Minibinder mutants against an Ignavibacteria heavy-metal-associated domain

The binder covered a surface made of two helices and their adjoining loops on a heavy-metal-associated domain-containing protein from Ignavibacteria bacterium. All structures and binding outcomes here were computed, not measured.

Target sequence: MTNKYKVTGMTCSHCVAMVQKTLSGIEGLESVIVTLDPPEAEIKMNHHIEISILNSILEKAGNYKLEESENSNSKECAD

Starting 83-residue minibinder: SEEELYMLAKIGIRLLAKMMLTPYEVAKIVVKMAKRNGISKREARRIYRRAARDVVREDGLDEEFREFAVEQFDSLLEKLWNQ

The predicted pose of the binder on its target:
């Protein structure tokens, strides 16, 4: 399942690299694509991982936070 | 001392540039040292900004990196100082 999140706190490519590295290290994620413009993270998961868990890990990297996206394409098999 | 904090900040910023530490880890170490040495939050911020400027100049890093380092530290300083 693929979820797209808005990322706050990213202002430059160094931020993108840090967020990308941090999220890519989380077990259970198949792929992570982080962009600056727009500031988003697209995450493919083996199974659903709560945004609060992702944020608890991300906050240990820097002042970054994931937020729910209005156009989330999560639960492709559940829709 | 303030000199010790300045040198520690420079080391942390260099490790940040190499992606060997996260902004959170650098800020945590700097805040801990500042508190241990009785350095105010305002002075810790000034010392860190000076260290970032100096590392960027000395190591030939770009202005975008300096802005990244300072912006991350300023945000994290507020969170970490009140813990």
């Amino acid at each position: 399942m693929t979820n797209k999140y808005k990322v706050t706190g990213m202002t430059c490519s160094h931020c993108v690299a840090m967020v990308q590295k941090t999220l890519s290290g989380i077990e259970g994620l198949e792929s992570v694509i982080v962009t600056l413009d727009p500031p988003e993270a697209e995450i493919k998961m083996n199974h659903h991982i709560e945004i609060s868990i992702l944020n608890s890990i991300l906050e240990k990297a820097g002042n970054y936070k994931l937020e729910e996206s209005e156009n989330s394409n999560s639960k492709e098999c559940a829709d | 001392s303030e000199e010790e904090l300045y040198m520690l900040a420079k080391i942390g910023i260099r490790l940040l540039a190499k992606m060997m530490l996260t902004p959170y880890e650098v800020a945590k170490i700097v805040v801990k040292m500042a508190k241990r040495n009785g350095i105010s939050k305002r002075e810790a911020r000034r010392i860190y900004r000076r260290a970032a400027r100096d590392v960027v100049r000395e190591d030939g890093l770009d202005e975008e990196f300096r802005e990244f380092a300072v912006e991350q530290f300023d945000s994290l300083l507020e969170k970490l100082w009140n813990q």

One side of the site held target Thr11, Cys12, His14, Cys15, Ala17, Met18 and Lys21, and the other ran from target Lys60 to Tyr64. The binder reached both with its fourth helix and with the loop leading into its second helix. All mutations were in the binder. Each mutant was made from, and compared with, the parent sequence, meaning the best design up to that point.

1. I11R+A44V changed binder helices 1 and 3, where neither old residue had a steady target contact. The predicted outcome for binding was an improvement, and the mutant became the parent sequence. Neither new side chain settled against the target, although binder Asp62 gained a hydrogen bond to target His14. Any benefit was probably indirect, perhaps through the binder's own fold.

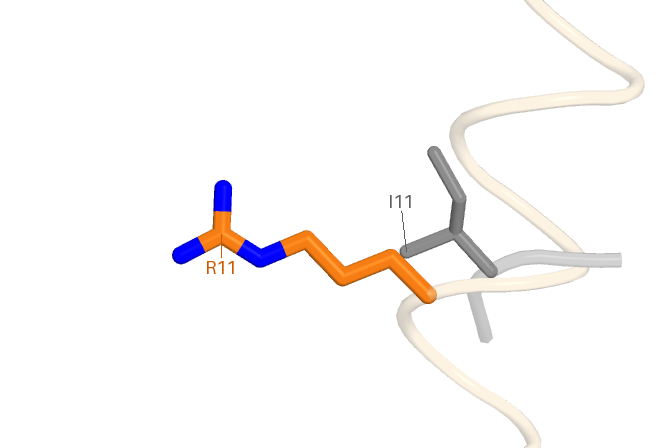
I11R is shown with no target residue close enough to draw, in the close-up colours of gray for the old side chain, orange for the new and blue for the target. These views use one predicted model apiece and draw its polar contacts as dashes; the description keeps to bonds found in a majority of the models.

2. P23K+F68M replaced a proline that rested on target Met18 at the start of helix 2, and a helix 4 phenylalanine that covered target Cys12, His14 and Cys15. A large loss of affinity was predicted, and the parent sequence stayed. The mutant could not be placed reliably on the target. A flexible, charged lysine may have been a poor substitute for a rigid ring against methionine.

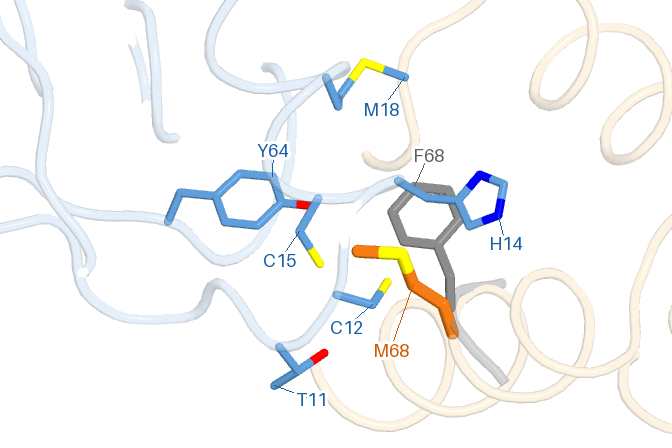
F68M is laid onto the earlier design's pose, beside target Thr11, Cys12, His14, Cys15, Met18 and Tyr64.

3. P23G+D62F+E64R+K79R altered the proline on target Met18 and three polar residues. Binder Asp62 had hydrogen-bonded to target His14, binder Glu64 to target Ser13 while lying against Cys12 and His14, and binder Lys79 to target Asn63. In the model, recognition of the target was probably badly impaired, and the mutant was dropped. Its position was uncertain. Glycine may have loosened the start of helix 2, or losing both carboxylates near target His14 may have hurt.

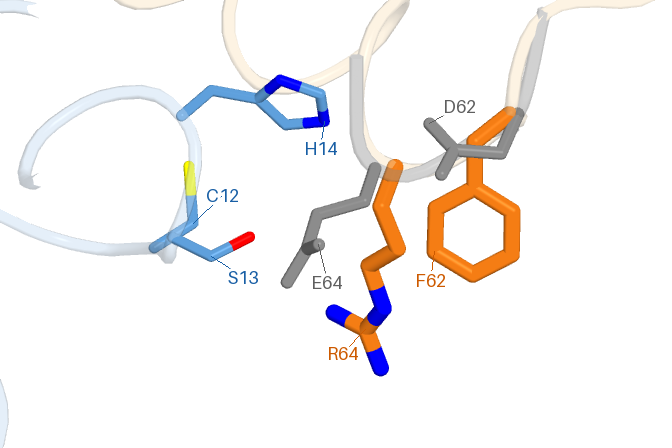
D62F and E64R are overlaid on the earlier pose, with target Cys12, Ser13 and His14.

4. F65V+L76F changed two hydrophobic residues of helix 4, which had touched target His14 and target Gly62 and Asn63, respectively. Predicted binding was, tentatively, much reduced, so neither mutation was kept. No dependable complex emerged. Valine may have been too short to reach the histidine, and phenylalanine too bulky to lie so near the target backbone.

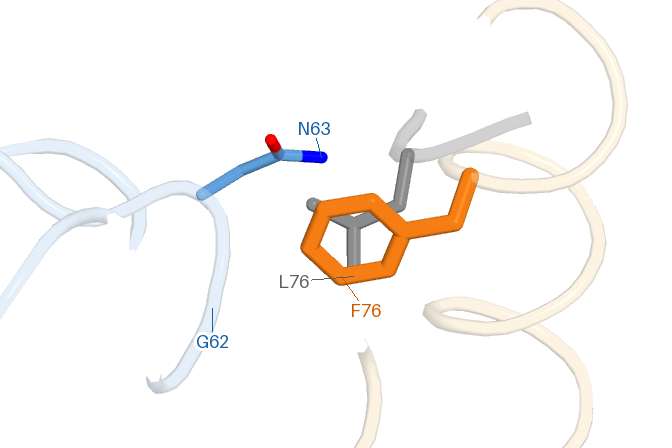
L76F is shown next to target Gly62 and Asn63.

5. M19I+L21Y+Y24L+Q72F spanned both sides of the site. Binder Met19 had lain on target Ala17, Met18 and Lys21, and binder Leu21 had grazed Met18. Binder Tyr24 had covered target Lys60 and Ala61, with a main-chain hydrogen bond to the latter. Binder Gln72 had bonded to the backbone of target Asn63 and touched Tyr64. The set was predicted to weaken binding greatly and was discarded. The model found no convincing arrangement. One possible cause was that a phenylalanine side chain cannot make glutamine's hydrogen bond.

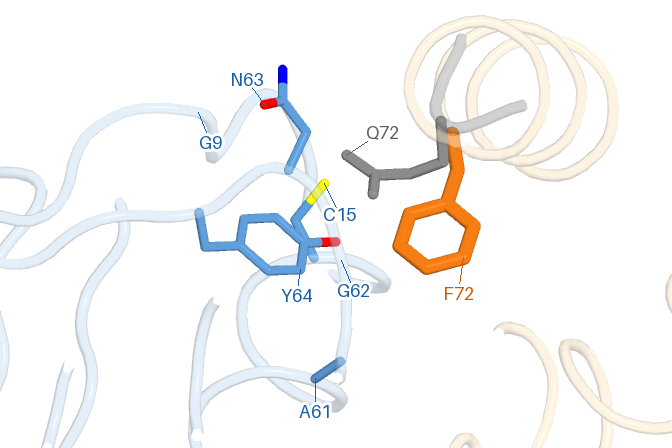
Q72F is superposed on the earlier pose, among target Gly9, Cys15, Ala61, Gly62, Asn63 and Tyr64.

6. M19L+E64L+F65M+Q72N replaced the binder's methionine on target Ala17, Met18 and Lys21, its glutamate at Cys12 to His14, its phenylalanine on His14 and its glutamine at Asn63 and Tyr64. The computed outcome was a steep decline in binding, and the parent sequence stood. New contacts could not be assigned. Asparagine kept the amide but, being one carbon shorter, may not have reached the target backbone; the other mutations could also have been responsible.

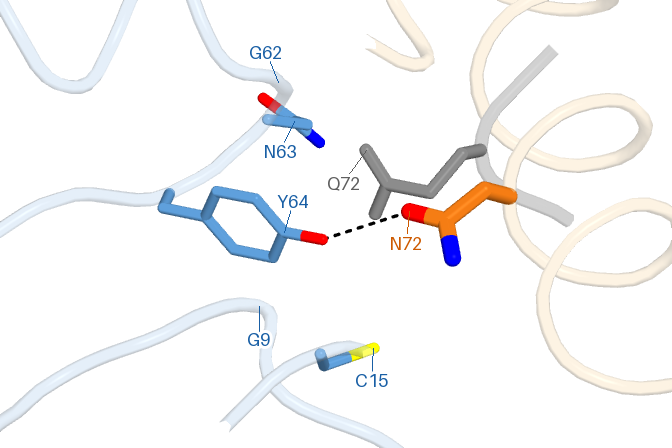
Q72N appears with target Gly9, Cys15, Gly62, Asn63 and Tyr64.

7. P23F+D62T removed the proline against target Met18 and the loop aspartate bonded to target His14. The prediction was a large loss of affinity, and the pair was not retained. The binding mode was unresolved. Phenylalanine often packs well with methionine, so the position may have needed proline's compactness or rigidity, though D62T could not be excluded.

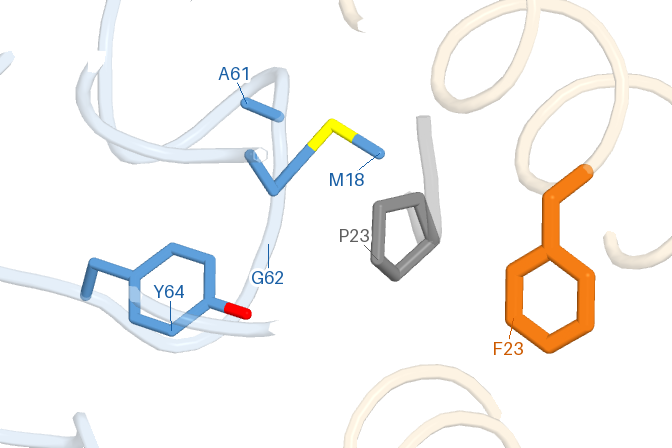
P23F is laid onto the earlier pose, near target Met18, Ala61, Gly62 and Tyr64.

8. F68D+Q72E put acids in place of the ring over target Cys12, His14 and Cys15 and the amide at target Asn63 and Tyr64. According to the model, this probably damaged recognition severely, and the parent sequence remained. No trustworthy placement was found. Burying aspartate against the cysteines would likely be costly, and charged glutamate cannot donate a hydrogen bond as glutamine can.

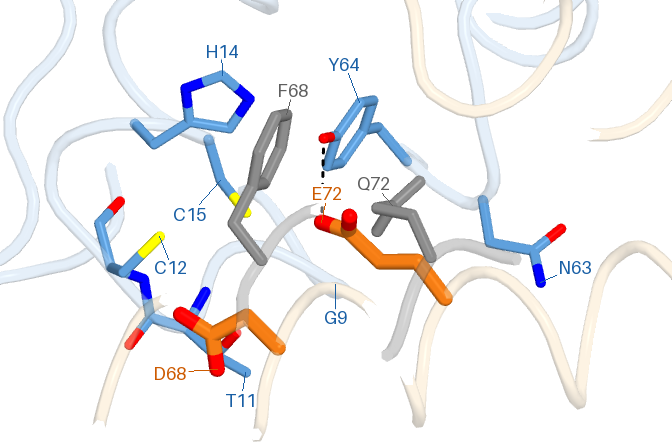
F68D and Q72E are shown with target Gly9, Thr11, Cys12, His14, Cys15, Asn63 and Tyr64.

9. Y24E+E64V+E71Y+Q72S changed the binder residues that had met target Lys60 and Ala61, Cys12 to His14, Thr11, and Asn63 and Tyr64, in that order. Modelled binding appeared much reduced, and the mutant was set aside without a reliable structure. Losing the aromatic surface of binder Tyr24, the carboxylate of Glu64 or the reach of Gln72 might each have contributed.

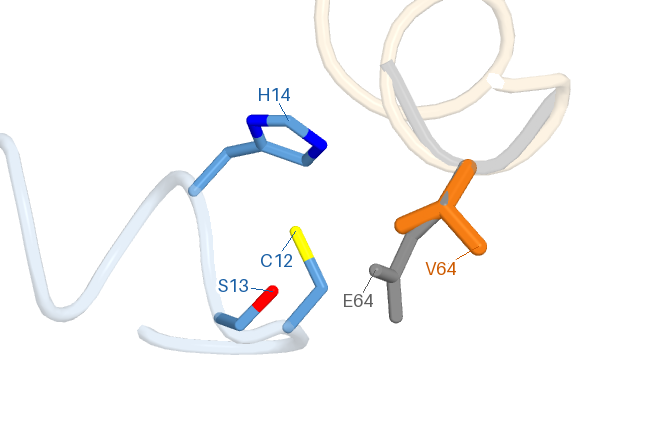
E64V is overlaid on the earlier pose, beside target Cys12, Ser13 and His14.

10. F68M+K79R changed the helix 4 residues that had covered target Cys12, His14 and Cys15 and hydrogen-bonded to target Asn63. The pair was predicted to strengthen binding and entered the parent sequence. Binder Met68 covered the same patch, and binder Arg79 bonded instead to the backbone of target Glu59. Flexible, sulfur-containing methionine plausibly suited the cysteines, while arginine offered longer reach, but their effects were not separated. The gain came although binder Met19 stopped packing against target Lys21, and binder Thr22 and Asp62 lost hydrogen bonds to the target's Lys60 backbone and His14. In hindsight, P23K was the likelier problem in mutant 2.

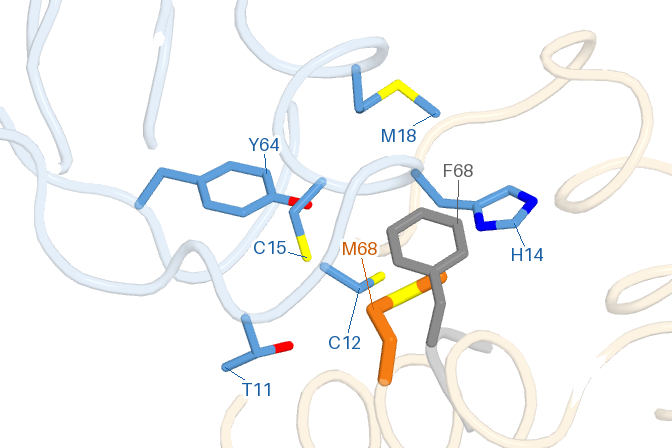
F68M is shown against target Thr11, Cys12, His14, Cys15, Met18 and Tyr64.

11. A17Y+M33R changed residues in helices 1 and 2 that had no lasting target contact. The predicted result was better binding, and both were carried forward. Binder Tyr17 only brushed target His14, Arg33 made no steady contact, and binder Met19 again packed against target Lys21. The tyrosine may have extended the cover over the histidine, but such small contact changes did not clearly explain the gain.

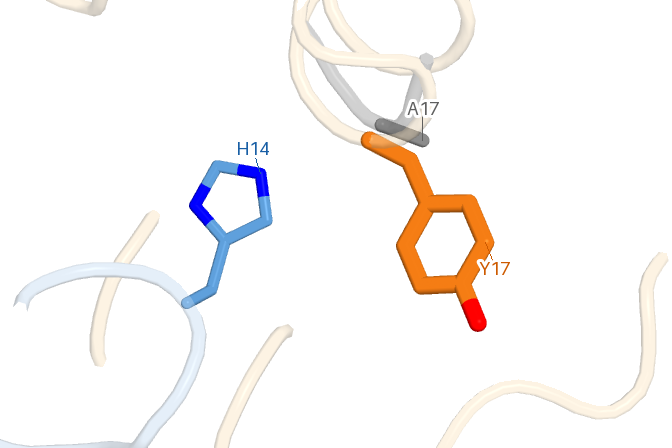
A17Y is shown near target His14.

12. R11I+R79K restored two starting residues. Binder Arg11 had no steady target contact, whereas Arg79 had bonded to the backbone of target Glu59. A large loss of affinity was computed, and both arginines stayed. The complex could not be modelled with confidence. Losing the Glu59 bond may have mattered, but the starting design had docked with isoleucine and lysine here, so contacts alone did not explain so large a drop.

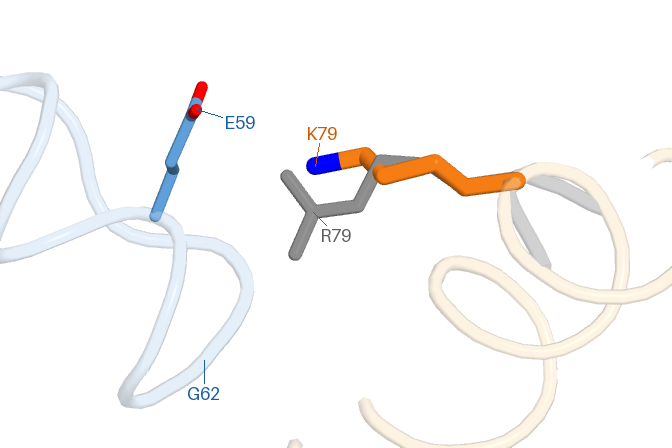
R79K is superposed on the earlier pose, with target Glu59 and Gly62.

13. L21K+E71L replaced a loop leucine that grazed target Met18 and a helix 4 glutamate that by now only skimmed target Thr11. In the model, recognition was probably severely impaired, and the parent sequence was kept. No clear docking was obtained. Such faint contacts did not account for the result; a charge at position 21 may have disturbed the binder's loop.

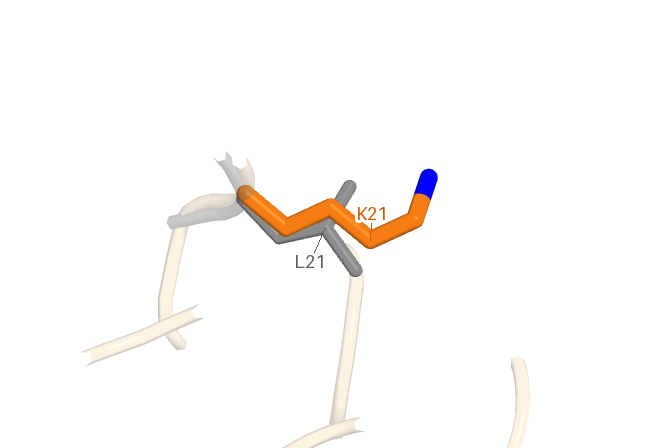
L21K is laid onto the earlier pose, with no target residue near enough to draw.

14. L16K+Y17I+L21F+R79K included a helix 1 leucine that had lain against target His14 and bonded to it through the binder's backbone. Binder Tyr17 and Leu21 had lightly touched target His14 and Met18, respectively, and binder Arg79 had bonded to the target's Glu59 backbone. Predicted binding was, tentatively, far weaker, and the mutant was rejected. Its orientation was uncertain. Poorer hydrophobic cover for the histidine and loss of the arginine were both plausible causes.

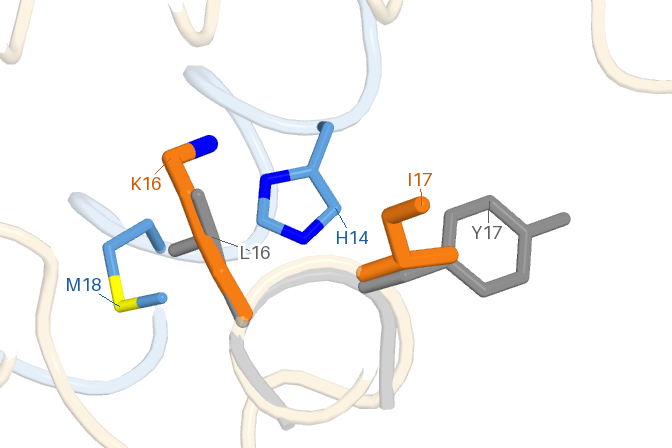
L16K and Y17I are overlaid on the earlier pose, beside target His14 and Met18.

15. L21M+E71Y changed the binder residues in glancing contact with target Met18 and Thr11. The pair was predicted to leave binding about the same, so the parent sequence was not replaced. Binder Met21 still only grazed Met18, Tyr71 packed against Thr11, and binder Gln72 gained a hydrogen bond to the backbone of target Gly9. Both positions seemed peripheral enough to accept these residues, and the added contacts brought no evident benefit.

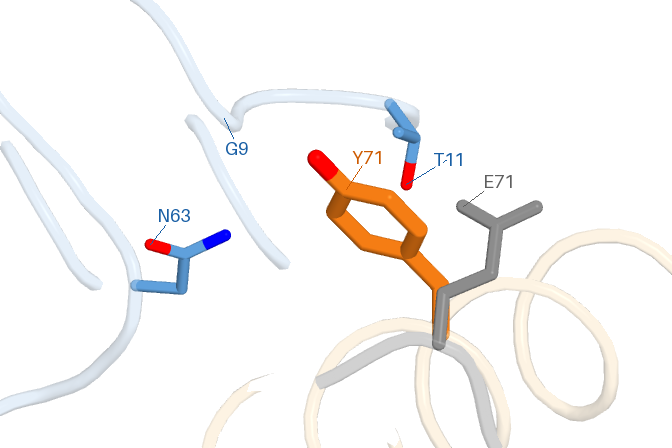
E71Y is shown with target Gly9, Thr11 and Asn63.

16. N37E+Y48L+E67R+S75A combined three positions lacking steady target contacts, in helices 2, 3 and 4, with a serine that had touched and hydrogen-bonded to target Asn63. The modelled outcome was an improvement in binding, and this became the parent sequence. Binder Ala75 still lay against Asn63 without the bond, and binder Met19 stopped packing on target Lys21. The contacts did not explain the gain. Alanine may have steadied helix 4, or the other mutations may have helped the fold.

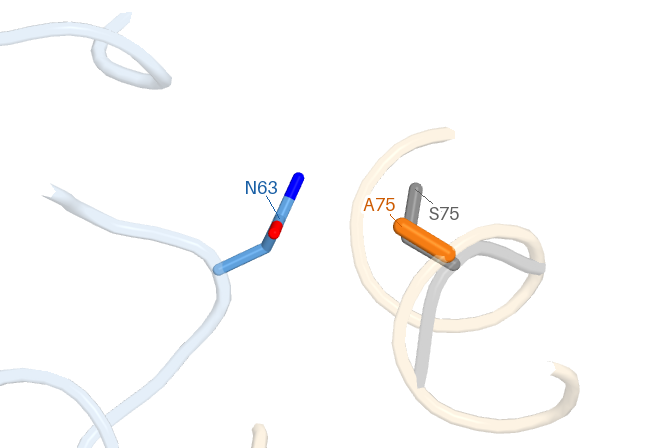
S75A is shown beside target Asn63.

17. L16F+Q72H replaced the leucine on target His14 and the glutamine that bonded to the target's Asn63 backbone and touched Asn63 and Tyr64. The prediction was a large loss of affinity, and neither mutation was kept. The binder had no dependable position. Phenylalanine may have crowded His14, or the stiffer histidine may have missed glutamine's hydrogen-bond geometry.

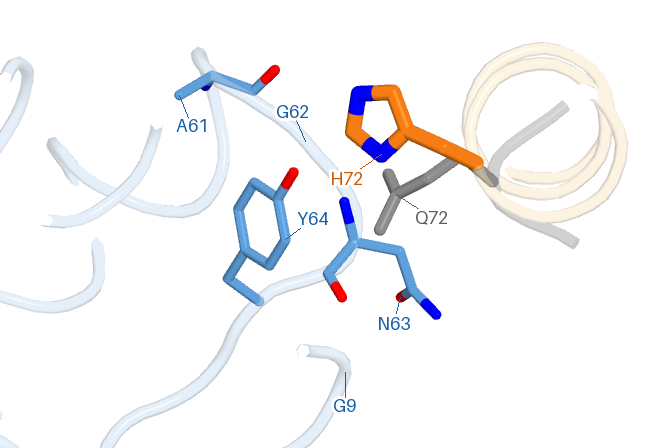
Q72H is superposed on the earlier pose, among target Gly9, Ala61, Gly62, Asn63 and Tyr64.

The best design was mutant 16, which carried I11R+A17Y+M33R+N37E+A44V+Y48L+E67R+F68M+S75A+K79R. Its interface was modelled with confidence, and its predicted binding was far better than that of the starting design.

Final sequence: SEEELYMLAKRGIRLLYKMMLTPYEVAKIVVKRAKREGISKREVRRILRRAARDVVREDGLDEEFRRMAVEQFDALLERLWNQ

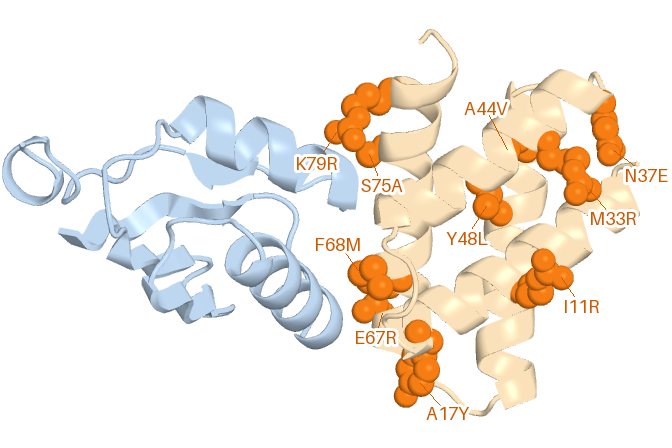
The whole final complex is shown with the target in pale blue, the binder in pale orange and side chains that differ from the start as orange spheres.

The predictions favored hydrophobic cover over target Cys12, His14, Cys15 and Met18. Binder Leu16, Phe65 and Met68 surrounded His14, with Met68 also on both cysteines and Glu64 beside Cys12. Binder Met19, Thr22 and the compact Pro23 covered Met18. On the other side, they favored hydrogen bonds to the target's backbone: from binder Thr22 and the main chain of Tyr24 to Ala61, from the long, neutral amide of Gln72 to Asn63, and from Arg79 to Glu59. Binder Tyr24 lay across target Lys60 and Ala61, Leu76 met target Gly62, and a small residue at 75 sufficed against Asn63.

The predictions argued against acids at binder positions 68 and 72, and against replacing binder Pro23, Glu64 or Gln72. Every mutant that changed Leu16, Met19, Tyr24, Phe65 or Leu76 also fared badly. Mutations always came in groups, however, so none of these positions was shown to be essential on its own.